# Mutating a minibinder against a Chromobacterium 5'-deoxynucleotidase

The target is a 5'-deoxynucleotidase from Chromobacterium.

Target sequence: MTSNAALSQSIQFFLELDKLKEVIRKNWIASQQRRENSAEHSWQVAMLAMALQPHANEPVALDRVVRLLLVHDVGEIVAGDVSVFDRGEGPEEKEAERAGAAQVFNLLPQAQAEEMLALWDEFEQGFTAEARFANAIDRLAPALLNLHSDGKGWKEQQVRKSQVLERVMPGVRQGCRAAAGWLEQALEQAEQRGVFPPEG

Starting binder sequence: QLPTVDDAGIDKIYEMLNEFEAKPSKLSAEEKKAAKKAYDLLFKSIDKVERSDDAGDEEEKERFEERADEAIARIRALLQ

Structure prediction before any mutation:
């Protein structure tokens, strides 16, 4: 492949990634003026990982964690975003997301495409210390936004405190027990303020 | 010898997971799927142990310690 052709592939990849700015998440940004998009979500969680690294459960290669977070939602360009509270447990949704990520990464020259897809797979599988921490940050960030807005997104989705404890907390704790402890206390305080509906 | 989910056991659990991650390329697609399920069970169970301990619910804590031990056994079998 000529250097000009490889450069053209990289530019095509860059332009395709722009579509991630159009993937709208169910979370609101902190000001509550609009919903968060998946590109800014990916940026903000990468920054959060840099800030929270001293609190990770395990030593992690921060550069690897940041790469995992920057690529983890690229498949949403094709498959869209699905809330953790609406997500099915079936493999069909994850296979569609993986296929979408591969479609985007394959715009790059083969070696780079394989590296990007391997990063996506590492985040999804969760088998490395870096992936455990990256997944913890990715689950923590939407909870922080919701706590800041007195549960605006959670209320729209009719999320109960028990659902956050069941579907979010284990992921946070696996990579960052300090953040899980903080989140647990914050959830108790939010419940006392009336953020969550009755459990039953 | 299976680790437990107390503080000393938590450190040993992460040591085991680091050993597992050093060799994941040898697993088949089906073994990776089984590993994913075992990891999910492990971390759900650890979370429940921690929250049950904080609440003083000894019965629930013990139940999820058993679930964590089951998950650990599944992961160790895949290391073989």
């Amino acid at each position: 492949m000529t250097s000009n052709a490889a450069l053209s592939q990289s530019i095509q990849f860059f332009l395709e990634l722009d579509k991630l700015k159009e993937v709208i998440r169910k979370n609101w940004i902190a000001s509550q003026q609009r919903r968060e998009n998946s590109a800014e979500h990916s940026w903000q969680v990468a920054m959060l990982a840099m800030a929270l690294q001293p609190h990770a459960n395990e030593p992690v290669a921060l550069d690897r964690v940041v790469r995992l977070l920057l690529v983890h939602d690229v498949g949403e360009i094709v498959a869209g975003d699905v809330s953790v509270f609406d997500r099915g447990e079936g493999p069909e949704e994850k296979e569609a997301e993986r296929a979408g990520a591969a479609q985007v990464f394959n715009l790059l020259p083969q070696a780079q495409a394989e590296e990007m897809l391997a990063l996506w797979d590492e985040f999804e599988q969760g088998f490395t210390a870096e992936a455990r921490f990256a997944n913890a940050i990715d689950r923590l960030a939407p909870a922080l936004l919701n706590l800041h807005s007195d549960g605006k997104g959670w209320k729209e989705q009719q999320v109960r405190k028990s659902q956050v404890l069941e579907r979010v907390m284990p992921g946070v704790r696996q990579g960052c027990r300090a953040a899980a402890g903080w989140l647990e206390q914050a959830l108790e305080q939010a419940e006392q303020r009336g953020v969550f509906p009755p459990e039953g | 010898q299976l680790p437990t989910v107390d503080d000393a056991g938590i450190d040993k659990i992460y040591e085991m997971l680091n050993e597992f991650e050093a060799k994941p390329s040898k697993l088949s697609a089906e073994e990776k799927k089984a590993a994913k399920k075992a990891y999910d069970l492990l971390f759900k169970s650890i979370d429940k142990v921690e929250r049950s301990d904080d609440a003083g619910d000894e019965e629930e804590k013990e139940r999820f310690e058993e679930r964590a031990d089951e998950a650990i056994a599944r992961i160790r079998a895949l290391l073989q």

All structures and binding effects described here are computed, not measured.

## 1. Positions 17, 36 and 43

The starting binder is the first template, the design to which mutations are applied and against which they are judged. It receives Leu17 to Trp, Lys36 to Asn and Phe43 to Met. Leu17 rests against target Arg132, Lys36 against target Gln125 and Phe127, and Phe43 against target Arg132 and Gln174.

The variant is predicted to weaken binding greatly and is discarded. It has no reliable docking position, so its contacts cannot be read. Reshaping these interface side chains together may spoil the fit.

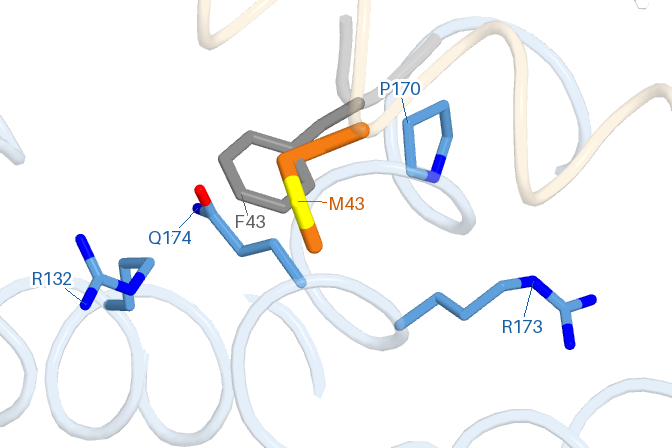
Phe43 to Met, overlaid on the template's pose near target Arg132 and Gln174, with the old side chain gray, the new one orange and target residues blue. Dashes in these pictures mark polar contacts in a single prediction; the description keeps to bonds found in a majority of the models.

## 2. Positions 7, 36 and 43

The mutations are Asp7 to Gln, Lys36 to Ser and Phe43 to Tyr. Asp7 only grazes target Arg177, while Lys36 and Phe43 meet the target's Phe127 and Arg132 patches, respectively.

This combination is predicted to be strongly deleterious, and the template stands. Again the placement is uncertain. Serine may be too short to cover Phe127, and tyrosine's hydroxyl may be hard to accommodate.

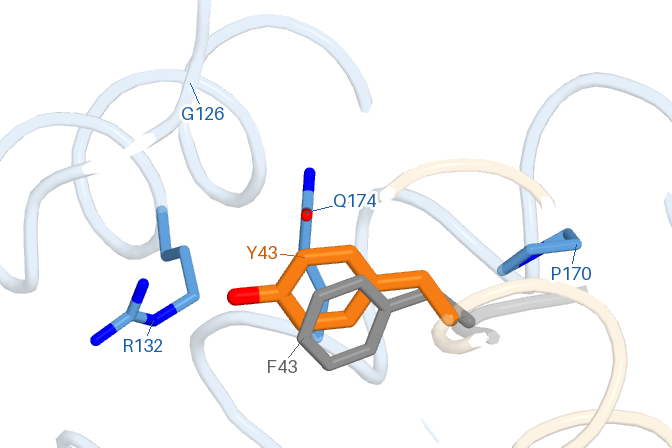
Phe43 to Tyr, overlaid on the template's pose near target Arg132 and Gln174.

## 3. Positions 18, 51 and 54

This variant carries Asn18 to His, Arg51 to Ser and Asp54 to Asn. Asn18 brushes target Glu58, Ala129 and Arg132. Arg51 lies against target Leu165 and Glu184, close to the like-charged Arg173, and Asp54 sits near target Glu184.

Binding is predicted to weaken, so the variant is dropped. His18 hydrogen-bonds to target Glu58, and both charge repulsions disappear. However, Ser51 gives up the packing, and binder Glu50 loses its salt bridge to target Arg177, losses that probably outweigh the gains.

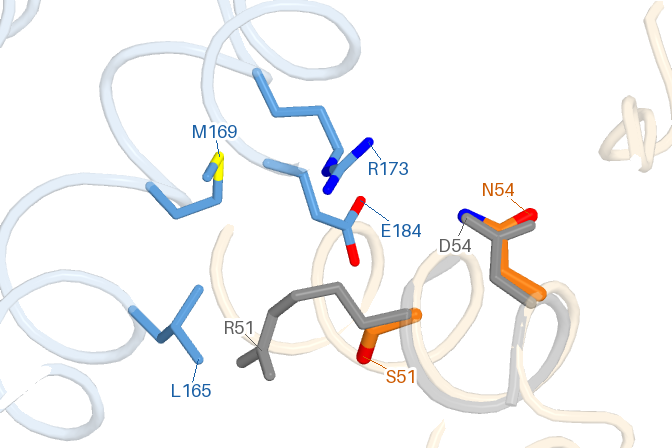
Arg51 to Ser and Asp54 to Asn beside target Leu165, Arg173 and Glu184.

## 4. Positions 14, 24 and 43

Next come Tyr14 to Phe, Pro24 to Val and Phe43 to Trp. Tyr14 touches target Glu58 and hydrogen-bonds to target Asn57 and the Gln174 backbone. Pro24 has no lasting contact, and Phe43 lies against target Arg132 and Gln174.

The set is predicted to strengthen binding and becomes the template. Phe14 gives up the hydrogen bonds but packs against target Asn57 and Glu58. Val24 reaches target Phe127, and Trp43 lies against target Arg173 and Gln174. Added nonpolar contact and a broad ring beside an arginine are plausible benefits, though no mutation can be credited alone.

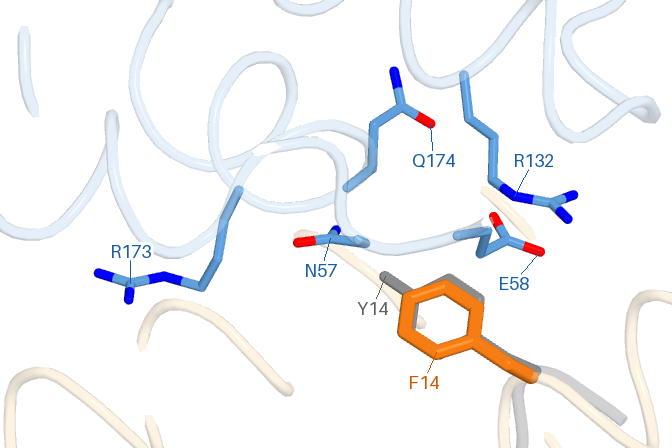
Tyr14 to Phe beside target Asn57, Glu58 and Gln174.

## 5. Positions 4, 34 and 53

Thr4 to Val falls in a binder loop, while Ala34 to Glu and Asp53 to Asn fall in the second helix. None of the original residues touches the target consistently.

The predicted effect is neutral, and the template is kept. The replacements also stay clear of the target, which probably explains the tolerance.

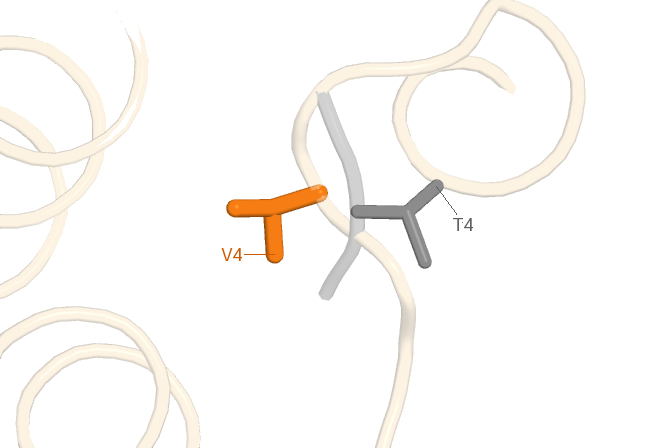
Thr4 to Val, with no target residue near enough to draw.

## 6. Positions 39, 50 and 54

The template receives Tyr39 to Arg, Glu50 to Leu and Asp54 to Glu. Tyr39 rests on target Phe127, Glu50 now forms salt bridges with target Arg173 and Arg177, and Asp54 neighbors target Glu184.

These mutations are predicted to weaken binding sharply and are not retained. Arg39 hydrogen-bonds to the backbone of target Gln125 and Gly126, but Leu50 cannot form salt bridges, and Glu54 preserves the repulsion. Binder Trp43 and Asp47 also lose packing against target Arg173. New polar contacts apparently cannot repay the damage around the arginines.

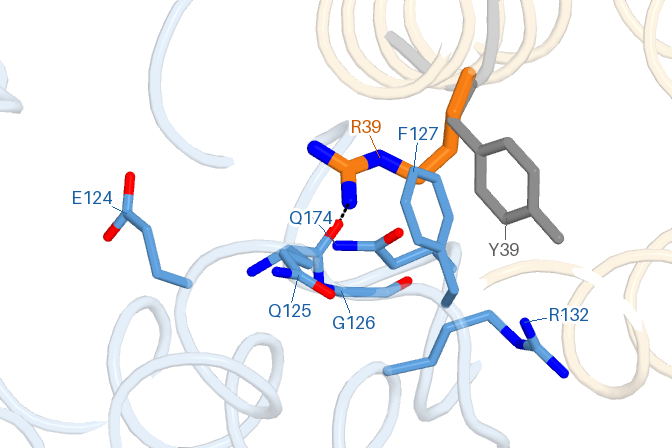
Tyr39 to Arg beside target Gln125, Gly126 and Phe127.

## 7. Positions 14, 17 and 18

Phe14 to Pro, Leu17 to Tyr and Asn18 to Asp all lie in the first helix. Phe14 covers target Asn57 and Glu58, Leu17 meets target Arg132, and Asn18 is marginal.

A large loss of binding is predicted, leaving the template in place. Tyr17 touches target Phe127 and Arg132, but Pro14 and Asp18 make no stable contact. Binder Glu21 loses its hydrogen bond to the target Ala129 backbone. Proline, lacking an amide hydrogen, may distort the helix.

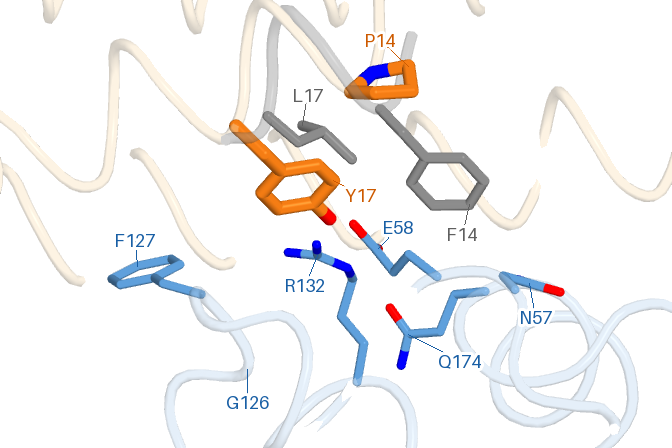
Leu17 to Tyr and Phe14 to Pro near target Asn57, Glu58, Phe127 and Arg132.

## 8. Positions 44, 47 and 48

Here the mutations are Lys44 to Arg, Asp47 to Gln and Lys48 to Tyr. Lys44 skims target Pro170, and Lys48 has no regular partner. Asp47 nestles against target Met169, Pro170 and Arg173, forming a salt bridge with the last.

The variant is predicted to be highly deleterious and is set aside. No dependable pose emerges, but removing the charge that pairs with Arg173 is a reasonable suspect.

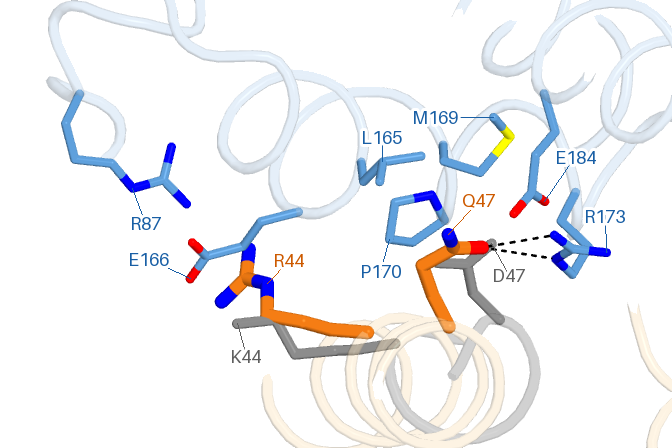
Asp47 to Gln and Lys44 to Arg near target Met169, Pro170 and Arg173.

## 9. Positions 17, 20 and 50

This variant combines Leu17 to Met, Phe20 to Ile and Glu50 to Asp. Leu17 contacts target Arg132, Phe20 contacts target Phe127, and Glu50 bridges target Arg173 and Arg177.

Predicted binding weakens, and the template stays. Met17 adds contact with target Gln174, and Ile20 still meets Phe127, but Asp50 pairs only with Arg173. The shorter acid probably cannot span both arginines, and losing the aromatic ring at position 20 may also cost.

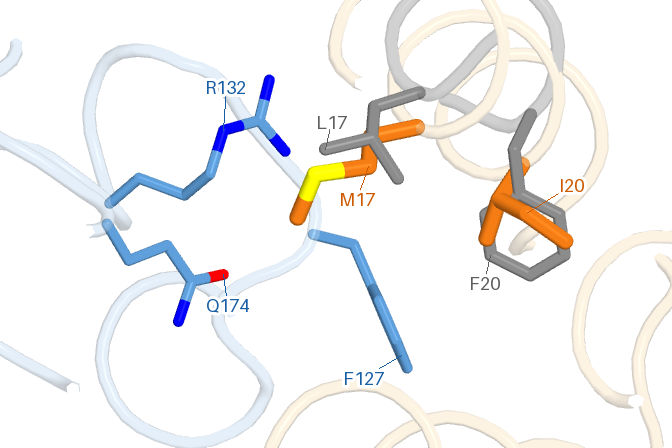
Leu17 to Met and Phe20 to Ile near target Phe127, Arg132 and Gln174.

## 10. Positions 14, 17 and 39

Phe14 to Glu, Leu17 to Met and Tyr39 to Phe alter residues lying against target Asn57 and Glu58, Arg132, and Phe127, respectively.

The combination is predicted to be deleterious and goes no further. Met17 and Phe39 keep those contacts. Glu14 leaves Asn57 and forms a salt bridge with target Arg177, while binder Glu50 loses its own, suggesting competition between the acids. Binder Trp43 also shifts from target Arg173 toward Arg132.

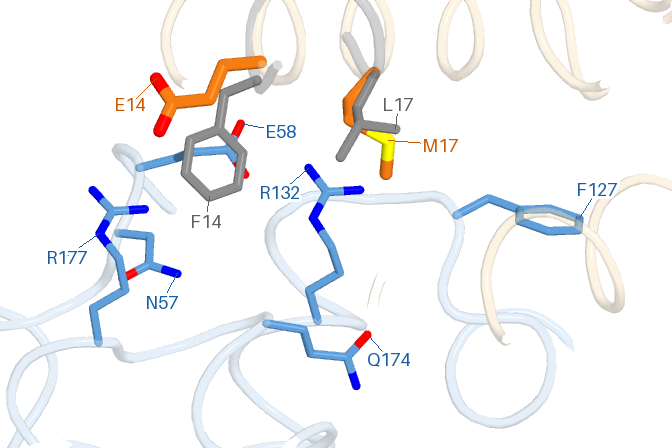
Phe14 to Glu and Leu17 to Met near target Asn57, Glu58, Arg132 and Arg177.

## 11. Positions 18, 43 and 50

The mutations are Asn18 to Glu, Trp43 to Tyr and Glu50 to Asp. Asn18 lightly touches target Glu58 and Arg132, Trp43 covers target Arg173 and Gln174, and Glu50 pairs with target Arg173 and Arg177.

Together they are predicted to weaken binding severely, so none is kept. Glu18 finds no partner, Tyr43 trades Arg173 for Arg132, and Asp50 again misses Arg177. Both smaller side chains seem to loosen the hold on the arginine pair.

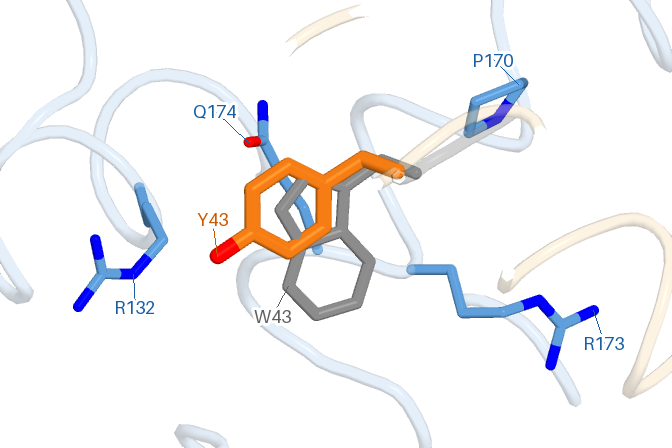
Trp43 to Tyr among target Arg132, Arg173 and Gln174.

## 12. Positions 10, 18 and 39

The template receives Ile10 to Met, Asn18 to Lys and Tyr39 to Gln. Ile10 leans on target Arg177, Asn18 is peripheral, and Tyr39 rests on target Phe127.

The variant is predicted to be beneficial and becomes the template. Met10 keeps the Arg177 contact, and Lys18 has no persistent partner. Gln39 retains Phe127 while hydrogen-bonding to the target Gly126 backbone. That bond may help, although Arg39 also makes it in variant 6, so it cannot guarantee a gain.

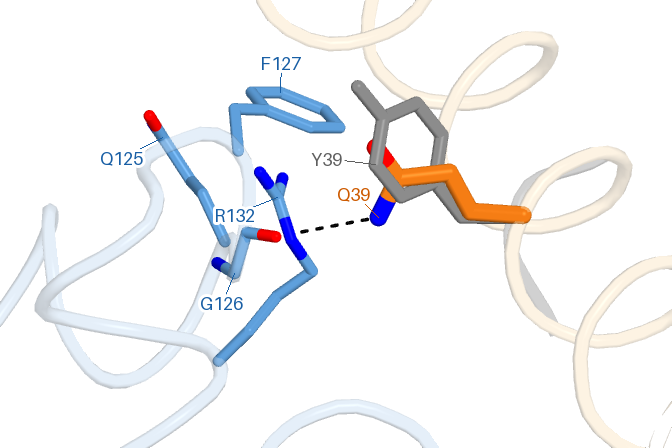
Tyr39 to Gln beside target Gly126 and Phe127.

## 13. Positions 14, 17 and 36

Phe14 to Leu, Leu17 to Val and Lys36 to Tyr change side chains that meet target Asn57 and Glu58, Arg132, and Phe127, respectively.

The prediction is much weaker binding, and the template holds. Each replacement keeps the same partners, though binder Trp43 loses target Arg173. The contacts do not readily explain so large a drop.

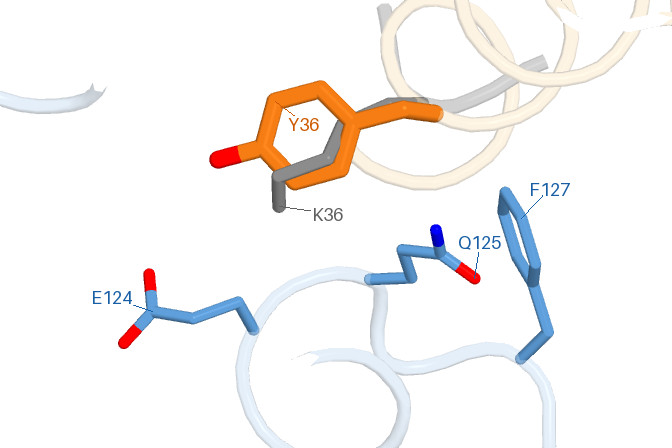
Lys36 to Tyr near target Glu124, Gln125 and Phe127.

## 14. Positions 5, 10 and 32

This variant carries Val5 to Thr, Met10 to Glu and Lys32 to Ser. Val5 grazes target Arg177, Met10 packs against it, and Lys32 lies on target Phe127.

It is predicted to weaken binding and is discarded. Thr5 remains marginal, and Ser32 only brushes the Phe127 loop. Glu10 forms a salt bridge with Arg177, but binder Glu50 loses its bridges to both target arginines. As in variant 10, an added acid appears to displace an existing pairing.

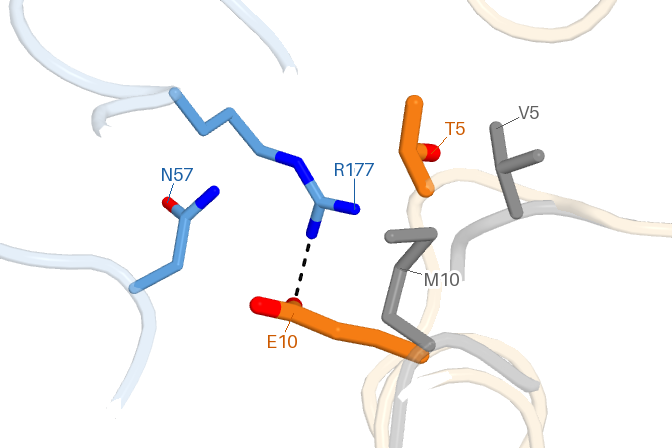
Met10 to Glu and Val5 to Thr near target Asn57 and Arg177.

## 15. Positions 44, 51 and 54

The mutations are Lys44 to His, Arg51 to Ile and Asp54 to Ser. Lys44 now rests on target Pro170, Arg51 meets target Leu165 and Glu184 near Arg173, and Asp54 lies close to target Glu184.

The set is predicted to be neutral, so the template remains. All the replacements touch the target only lightly. Lost packing may be offset by relieved repulsion and a new salt bridge between binder Lys48 and target Glu166. Unlike variant 3, this one preserves the pairing of binder Glu50 with target Arg177.

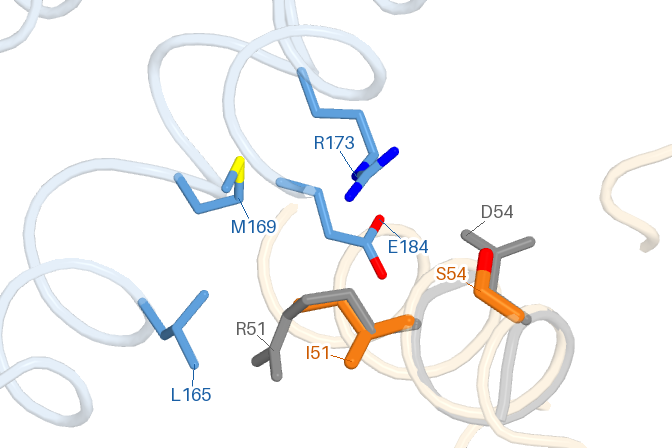
Arg51 to Ile and Asp54 to Ser beside target Leu165, Met169, Arg173 and Glu184.

## The final design

Variant 12 is the best overall, with a confidently modelled interface and much stronger predicted binding than the start. It carries Tyr14 to Phe, Pro24 to Val and Phe43 to Trp, together with Ile10 to Met, Asn18 to Lys and Tyr39 to Gln.

Final binder sequence: QLPTVDDAGMDKIFEMLKEFEAKVSKLSAEEKKAAKKAQDLLWKSIDKVERSDDAGDEEEKERFEERADEAIARIRALLQ

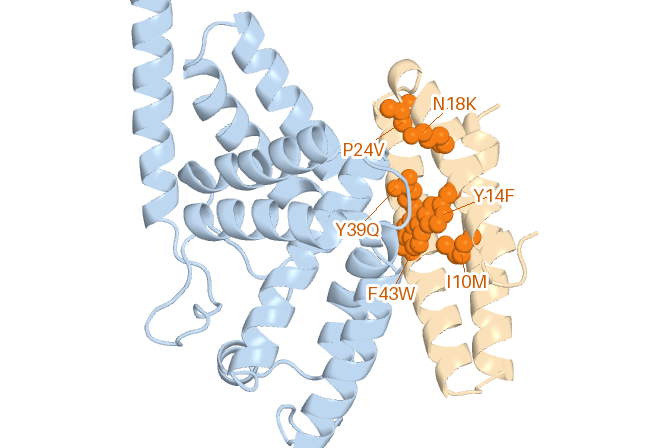
The final complex, with the target pale blue, the binder pale orange and side chains that differ from the start as orange spheres.

## What the predictions favor

Because mutations come in groups, preferences at single positions are inferences. At target Arg173 and Arg177, the predictions favor a short acid at binder position 47, a longer glutamate at 50, a broad tryptophan ring at 43 and an uncharged side chain such as methionine at 10. Every variant modelled as losing the bridge from position 50 to Arg177 fares worse.

Around target Phe127, they favor nonpolar cover from binder Phe20, Val24 and Ala35 and the long side chains of Lys32 and Lys36, with Gln39 bonding to the neighboring target backbone. Binder Phe14 suits target Asn57 and Glu58, and no variant replacing binder Leu17, which meets target Arg132, matches its template.

Binder positions 4, 34 and 53 appear tolerant, as do 44, 51 and 54 in some combinations. The predictions argue against competing acids at 10 or 14, proline within the first helix, and shortening or neutralizing the acids that engage the target's arginine pair.